Side-chain replacements in a minibinder against a Planctomycetia EF-hand domain-containing protein

A tryptophan near the N terminus is the most distinctive residue of the site on this target, an EF-hand domain-containing protein from Planctomycetia. All structures and binding changes described here are computed predictions, not observations.

Target sequence: MTTLAAPTTWVESIGALRLPSRSDRRLRELMDRNNEGRLSPDEREELESLVELSESMSLVRAEALRLLGRSPQ

Starting binder, 94 residues: SLALSLRDALRLLLRVVRVLIRYLQTDAALEILERLVEGLLGAIPSAEDKEFVVRSVQRTVGRFEETEFVRRFRRFLRRVERRVERERRRERRQ

In silico complex, binder last:
């Protein structure tokens, strides 16, 4: 009951998750505005949220890859 | 073979659920969540274990504020729950 047979492809799909390209473009746009001193308070909040999303997705992908590295053993 | 525990797979799923609800409530994110739930359930042979997974996801989602995204995901989970209940009833009759 506590052990699943072979959900490797499922875990691989999580390791392949990527942010939509629109989110990456928006993040870069906001970083550019920040560098130019043109970031409004609302845009600062949006930038912080997108950075957190990007970091959280990277951690999810890393966890999936870590589980795959343990799987053959 | 590769033997992932149900706990490990569920923990990973719940992490994705929390990230997508917290940071990215888009139609694409909803599609990802639905695919991941269906995919994990497809790897589980026991209707009892499927039910455990579904209820665990429902509890996690219940901790978030009701948005349109959350409402749609909960509706999807209720559909899945009813399907698993039908599967469980069929198993008992055989």
């Amino acid at each position: 009951m506590t052990t699943l047979a072979a959900p490797t492809t499922w875990v691989e799909s999580i390791g392949a998750l990527r942010l939509p390209s629109r989110s990456d473009r928006r993040l870069r746009e906001l970083m550019d505005r920040n560098n130019e001193g043109r970031l409004s308070p609302d845009e600062r909040e949006e930038l912080e949220s997108l950075v957190e999303l990007s970091e959280s997705m990277s951690l999810v992908r890393a966890e999936a890859l870590r589980l795959l590295g343990r799987s053959p053993q | 073979s590769l033997a992932l525990s149900l706990r490990d797979a569920l923990r990973l799923l719940l992490r994705v659920v929390r990230v997508l609800i917290r940071y990215l409530q888009t139609d694409a994110a909803l599609e990802i969540l639905e695919r991941l739930v269906e995919g994990l359930l497809g790897a589980i042979p026991s209707a009892e274990d499927k039910e455990f997974v579904v209820r665990s996801v429902q509890r996690t989602v219940g901790r978030f504020e009701e948005t349109e995204f959350v409402r749609r995901f909960r509706r999807f989970l209720r559909r899945v729950e009813r399907r698993v209940e039908r599967e469980r009833r069929r198993e008992r009759r055989q």

The binder pairs a short strand with the target's N terminus and lays two helices across Trp10 and neighboring surfaces of the target. Replacements are always in the binder. Each mutant is built on and compared with the template, the best design up to that point.

The first mutant has glutamine in place of Leu4 and histidine in place of Asp8. Binder Leu4 pairs backbones with target Leu4 and rests against target Pro7 and Leu67, which Asp8 only grazes. Relative to the template, predicted binding is about unchanged, and the template stays. The pose shifts: Gln4 has no steady contact, binder Leu6 loses its backbone hydrogen bond, and His8 meets target Leu67. The contacts do not explain why these losses cost so little.

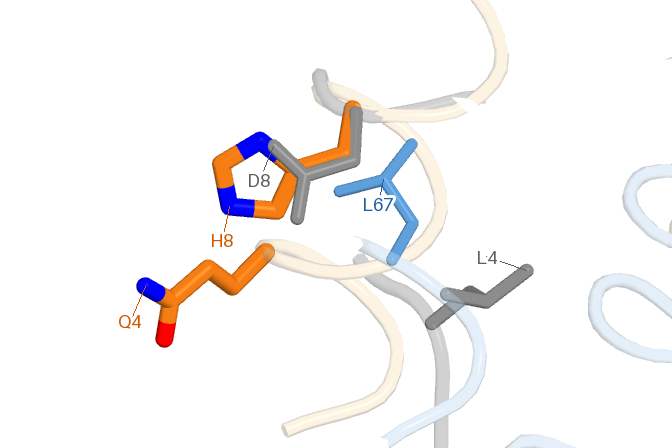
Gln4 and His8 near target Leu67, with the old binder laid onto the new pose, old side chains gray, new ones orange and target residues blue. Here and below, any dashes link polar atoms that lie close in one sampled model; the text goes by what most predictions agree on, which may be fewer bonds.

Next come glutamate in place of Leu2, which pairs with target Ala6 and touches Ser71, and phenylalanine in place of Val16, which contacts target Ile14 and Leu17. Predicted association is disfavored relative to the template. Glu2 loses the backbone pairing and merely brushes target Thr8, while Phe16 trades target Ile14 for Met57 and Val60. A frayed strand or an oversized ring could be responsible.

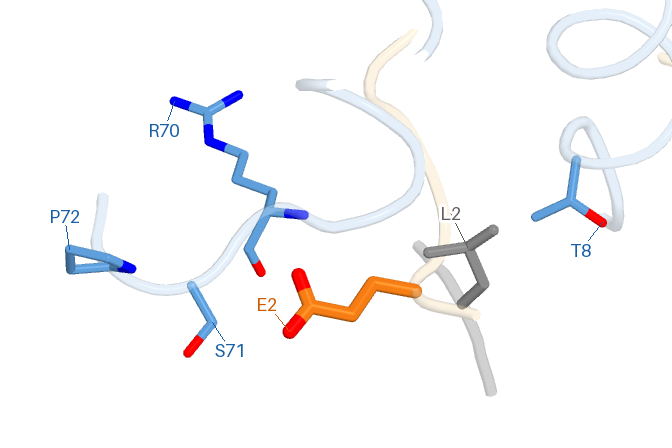
Glutamate in place of Leu2, with target Thr8, Arg70, Ser71 and Pro72.

Valine in place of Ile32 is combined with isoleucine in place of Gly39. Ile32 lies against target Leu17, and Gly39 hardly reaches target Trp10. The prediction places this mutant below the template. Val32 withdraws from the leucine, and Ile39 now presses on the tryptophan. A branched side chain may crowd the ring where glycine leaves room, although the two effects are not separated.

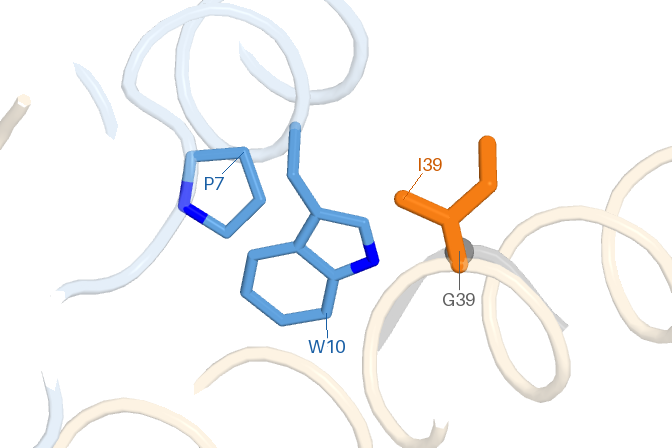
Isoleucine in place of Gly39, with target Pro7 and Trp10.

Another mutant carries isoleucine in place of Ala3 and phenylalanine in place of Tyr23. Ala3 skims target Thr3 and Leu4, while Tyr23 lies on target Glu52 and Leu53 and hydrogen-bonds to the glutamate. This variant is predicted to bind better and becomes the template. Ile3 contacts target Ala5, Phe23 retains the ring packing, and binder Arg22 forms a salt bridge with target Glu52. Removing the hydroxyl may free the glutamate for a charged partner, and β-branched isoleucine suits a strand, so either replacement could contribute.

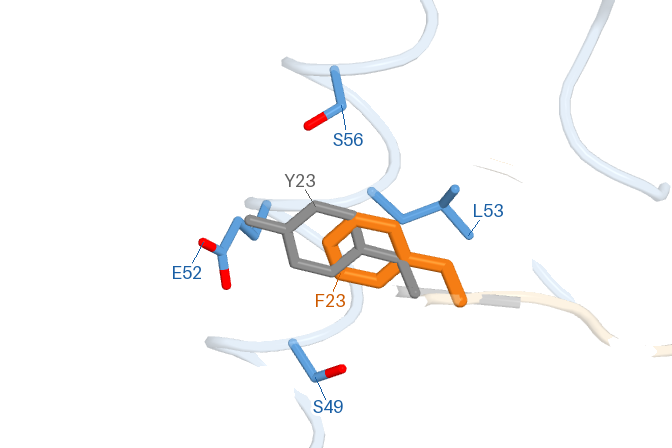
Phenylalanine in place of Tyr23, with target Ser49, Glu52, Leu53 and Ser56.

Phenylalanine in place of Arg15, now only just touching target Val60, accompanies tyrosine in place of Leu24, which contacts target Pro20 and Leu53. The pair seems to diminish predicted affinity sharply. Phe15 reaches target Leu59 and Val60, but Tyr24 keeps only the proline contact. The tyrosine may be too large to settle against target Leu53, and the added contacts at position 15 bring no net benefit.

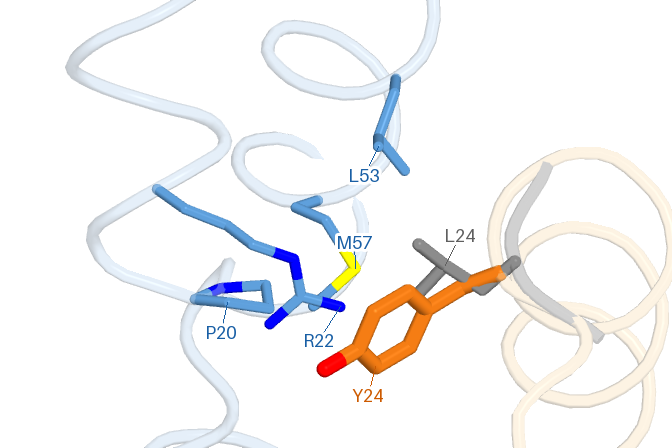
Tyrosine in place of Leu24, with target Pro20, Arg22, Leu53 and Met57.

The next mutant has lysine in place of Ala9, which sits against target Trp10, and asparagine in place of Asp49, which grazes target Thr2. Relative to the template, predicted binding deteriorates greatly. Lys9 touches target Pro7 and Trp10, and Asn49 has no steady partner. Binder Leu2 loses its backbone pairing and side-chain packing with target Ala6 and Val11, respectively, and Ile3 leaves target Ala5. A long, charged side chain in this nonpolar spot plausibly dislodges the strand.

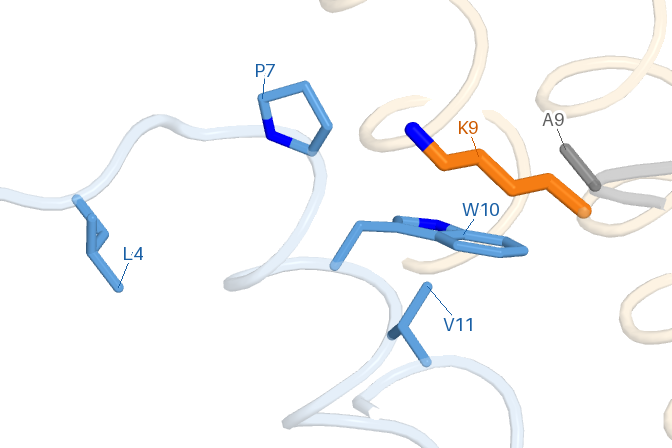
Lysine in place of Ala9, with target Leu4, Pro7, Trp10 and Val11.

Methionine is introduced in place of both Leu2 and Leu40. Leu2 pairs with target Ala6 and contacts Val11 and Ser71, and Leu40 rests on target Trp10. For this binder, predicted association is less favorable than for the template. Met2 keeps the pairing and touches target Val11, Leu67 and Leu68, while Met40 stays on the tryptophan. The contacts offer no clear cause, though ordering two flexible side chains may carry a cost.

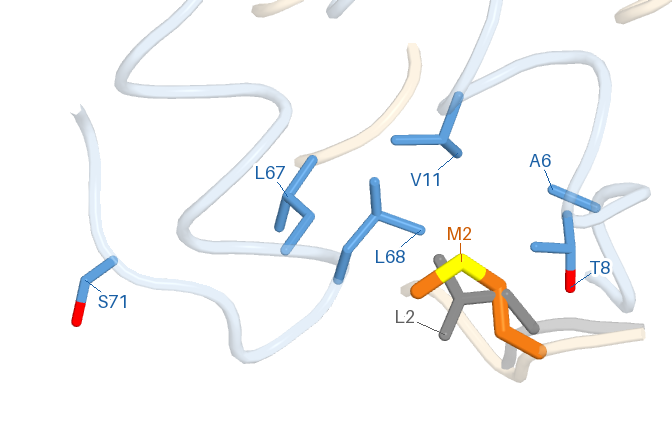
Methionine in place of Leu2, with target Ala6, Thr8, Val11, Leu67, Leu68 and Ser71.

Glutamine in place of Leu6 comes with glutamate in place of Phe23. Leu6 makes a backbone hydrogen bond to target Thr2 and packs against Thr2 and Leu4, while Phe23 covers target Glu52 and Leu53. The prediction puts this mutant far below the template. No reliable bound arrangement emerges, so contacts cannot be assigned. Two hydrophobic anchors turn polar at once, and Glu23 would probably repel target Glu52.

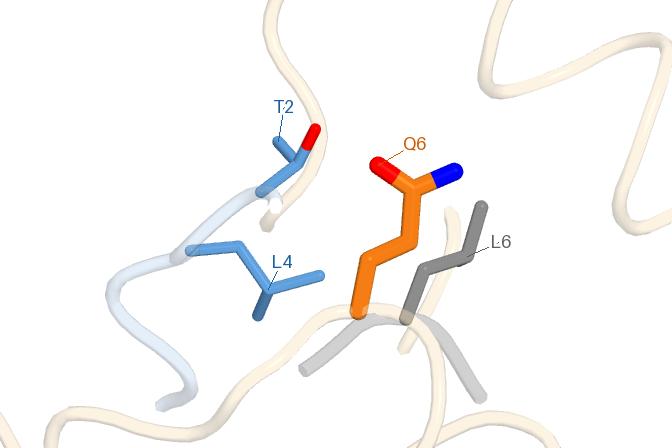
Glutamine in place of Leu6, with target Thr2 and Leu4.

Proline in place of Ala9 and isoleucine in place of Leu40 alter two neighbors of target Trp10. This variant is predicted to bind worse and is set aside. Both new residues still touch the ring, but binder Leu4 loses target Leu67, and small contacts form elsewhere. Proline lacks the amide hydrogen used in helical bonding and isoleucine branches close to the backbone, so either might distort the fit.

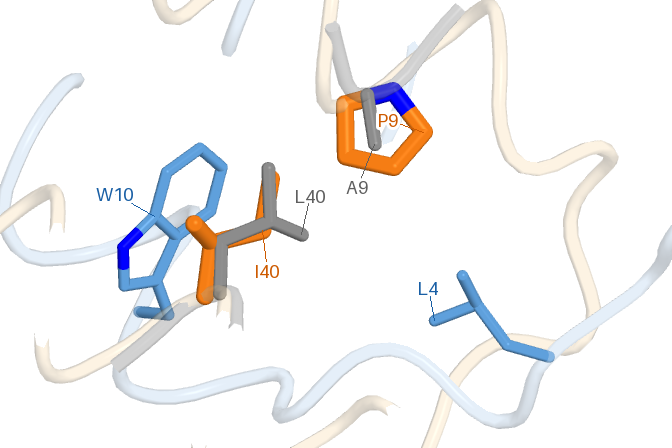
Proline in place of Ala9 and isoleucine in place of Leu40, with target Leu4 and Trp10.

A further mutant has threonine in place of Val16, which contacts target Ile14 and Leu17, and isoleucine in place of Leu24, which contacts target Pro20 and Leu53. These replacements seem to enhance predicted affinity, and the mutant becomes the template. Thr16 only brushes target Ile14, Leu17 and Val60, while Ile24 keeps both partners. The contacts do not account for the gain, which may reflect a subtly better fit at either position.

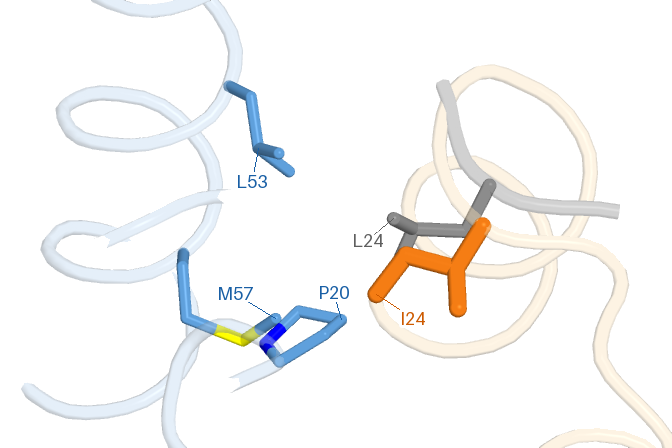
Isoleucine in place of Leu24, with target Pro20, Leu53 and Met57.

Tyrosine in place of Phe23, over target Glu52 and Leu53, is paired with tryptophan in place of Leu36. Leu36 packs against target Trp10 and Ile14 and makes a backbone hydrogen bond with the former. Relative to the template, predicted binding deteriorates. Trp36 keeps that bond and adds one to target Ser13, but no longer packs against target Trp10. Tyr23 keeps its packing, yet the salt bridge from binder Arg22 disappears, as do contacts made by binder Ile24 and Ile32. These losses probably outweigh the new bond and the packing gained elsewhere.

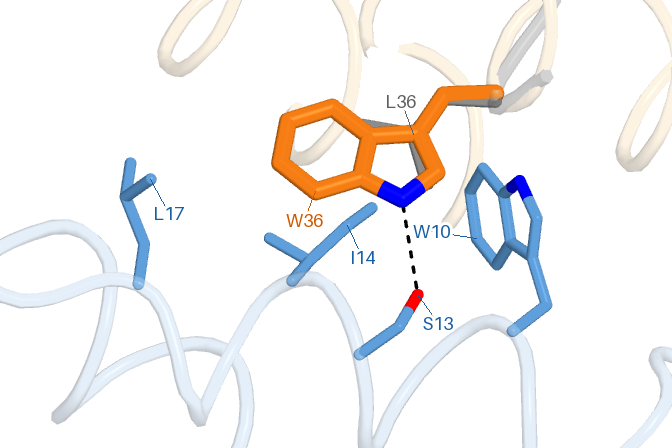
Tryptophan in place of Leu36, with target Trp10, Ser13, Ile14 and Leu17.

The following mutant has isoleucine in place of Leu2 and threonine in place of Ile32. Leu2 pairs with target Ala6 and now contacts Val11 and Leu68, and Ile32 contacts target Leu17. Predicted association is on par with the template, which is retained. Ile2 preserves the pairing and the valine contact, while Thr32 scarcely reaches its former partner. The lost packing against target Leu17 and Leu68 appears to matter little.

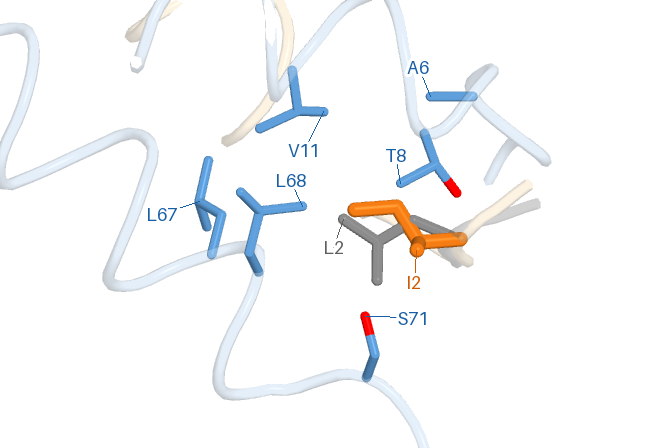
Isoleucine in place of Leu2, with target Ala6, Thr8, Val11, Leu67, Leu68 and Ser71.

Leucine in place of Phe23 and glutamine in place of Leu36 change the residues covering target Glu52 and Leu53 and target Trp10 and Ile14, respectively. The prediction ranks this mutant far below the template. Leu23 keeps target Leu53 but exchanges Glu52 for Leu19. Gln36 retains its contacts and adds hydrogen bonds to target Trp10 and Ser13, while binder Leu13 loses the tryptophan. Burying a polar amide and removing an aromatic ring may both be costly.

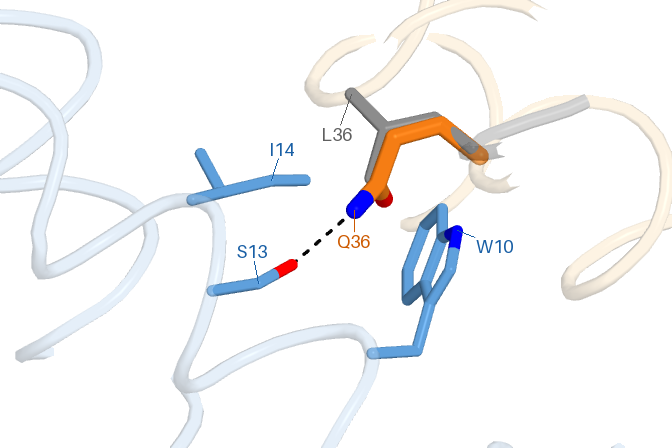
Glutamine in place of Leu36, with target Trp10, Ser13 and Ile14.

Isoleucine in place of Leu2, the neighbor of target Ala6, Val11 and Leu68, recurs with alanine in place of Arg88, which has no lasting target contact. The variant shows no clear predicted gain or loss, and the template stands. Ile2 again keeps the backbone pairing and target Val11. Because Ala88 also makes no steady contact, this suggests that isoleucine is itself tolerated at position 2.

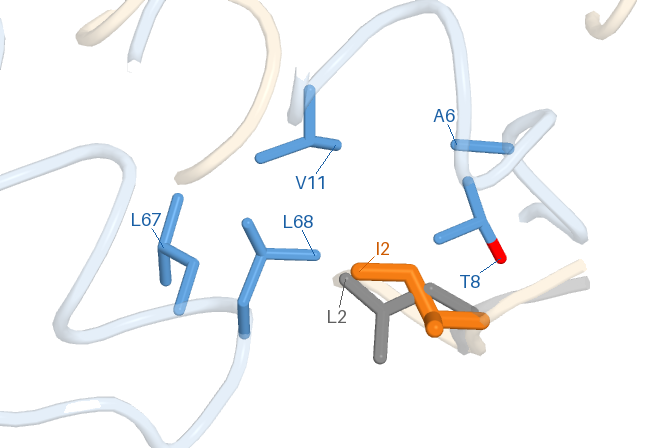
Isoleucine in place of Leu2, with target Ala6, Thr8, Val11, Leu67 and Leu68.

Tyrosine is introduced in place of both Leu13 and Leu36. Both leucines contact target Trp10, and Leu36 also meets target Ile14. The pair seems to diminish predicted affinity. Tyr13 stays on the tryptophan. Tyr36 keeps its backbone hydrogen bond and adds a bond to the backbone of target Ser13, but stops packing against the indole. As with Trp36, a large ring appears to fit here less well than leucine, although Tyr13 may share the blame.

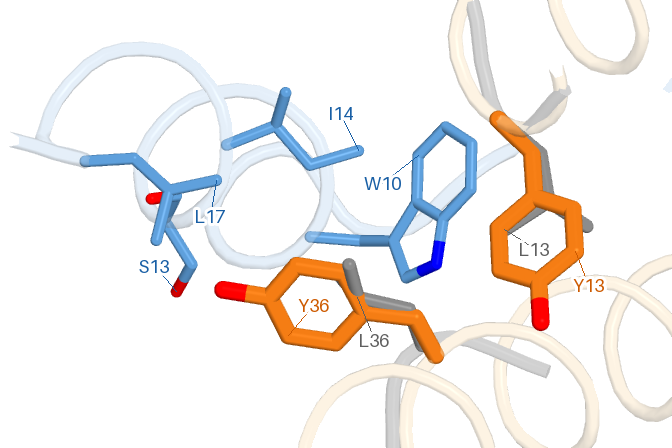
Tyrosine in place of Leu13 and Leu36, with target Trp10, Ser13, Ile14 and Leu17.

Valine in place of Ala9, beside target Trp10, is combined with methionine in place of Ala43, which skims target residues Leu4 to Pro7. Relative to the template, predicted binding remains about the same, and neither replacement is kept. Val9 adds target Leu4, and Met43 packs against target Leu4, Ala6, Pro7 and Trp10. This region apparently accepts more nonpolar bulk without rewarding it.

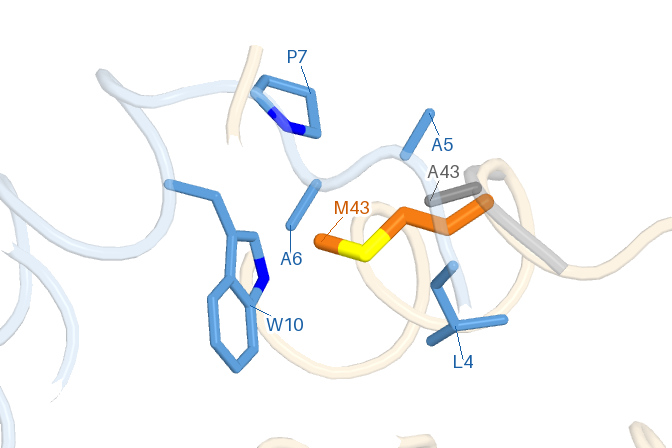
Methionine in place of Ala43, with target Leu4, Ala5, Ala6, Pro7 and Trp10.

The best design overall carries Ile3, Thr16, Phe23 and Ile24. It is predicted to bind far better than the starting binder, with a confidently modelled interface.

Final binder: SLILSLRDALRLLLRTVRVLIRFIQTDAALEILERLVEGLLGAIPSAEDKEFVVRSVQRTVGRFEETEFVRRFRRFLRRVERRVERERRRERRQ

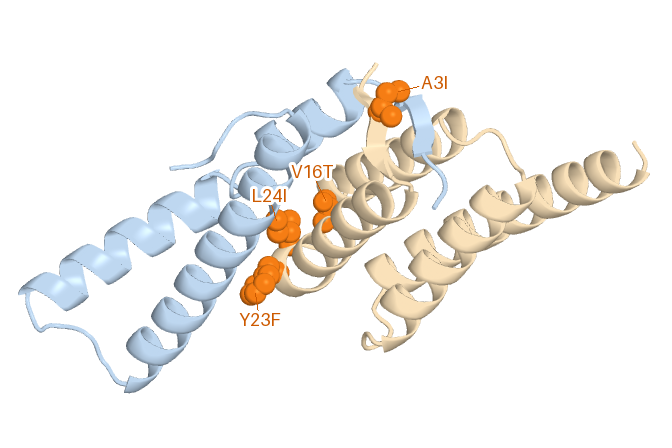
The final complex, with the target pale blue, the binder pale orange and side chains that differ from the start as orange spheres.

Since replacements come in pairs, preferences at single positions are inferences. The predictions favor aliphatic cover for target Trp10: leucines at binder positions 12, 13, 36 and 40, with alanine or valine at 9. They also favor backbone pairing with the target's N terminus, with leucine or isoleucine at binder position 2, isoleucine at 3 and leucine at 6. Around target Leu53, the preferred arrangement is phenylalanine at binder position 23 and isoleucine at 24, with binder Arg22 free to pair with target Glu52. Binder Arg11 supplies another salt bridge, to target Glu63, though it is untested. Position 16 accommodates a small threonine, and position 32 seems tolerant.

The predictions disfavor mutants with charge at binder positions 2, 9 or 23, proline at 9, large rings at 16, 24 or 36, or isoleucine at 39. Every mutant that replaces binder Leu36 gains a hydrogen bond to target Ser13 yet is predicted to bind worse. On this surface, the predictions favor well-fitted nonpolar side chains over added bulk or extra hydrogen bonds.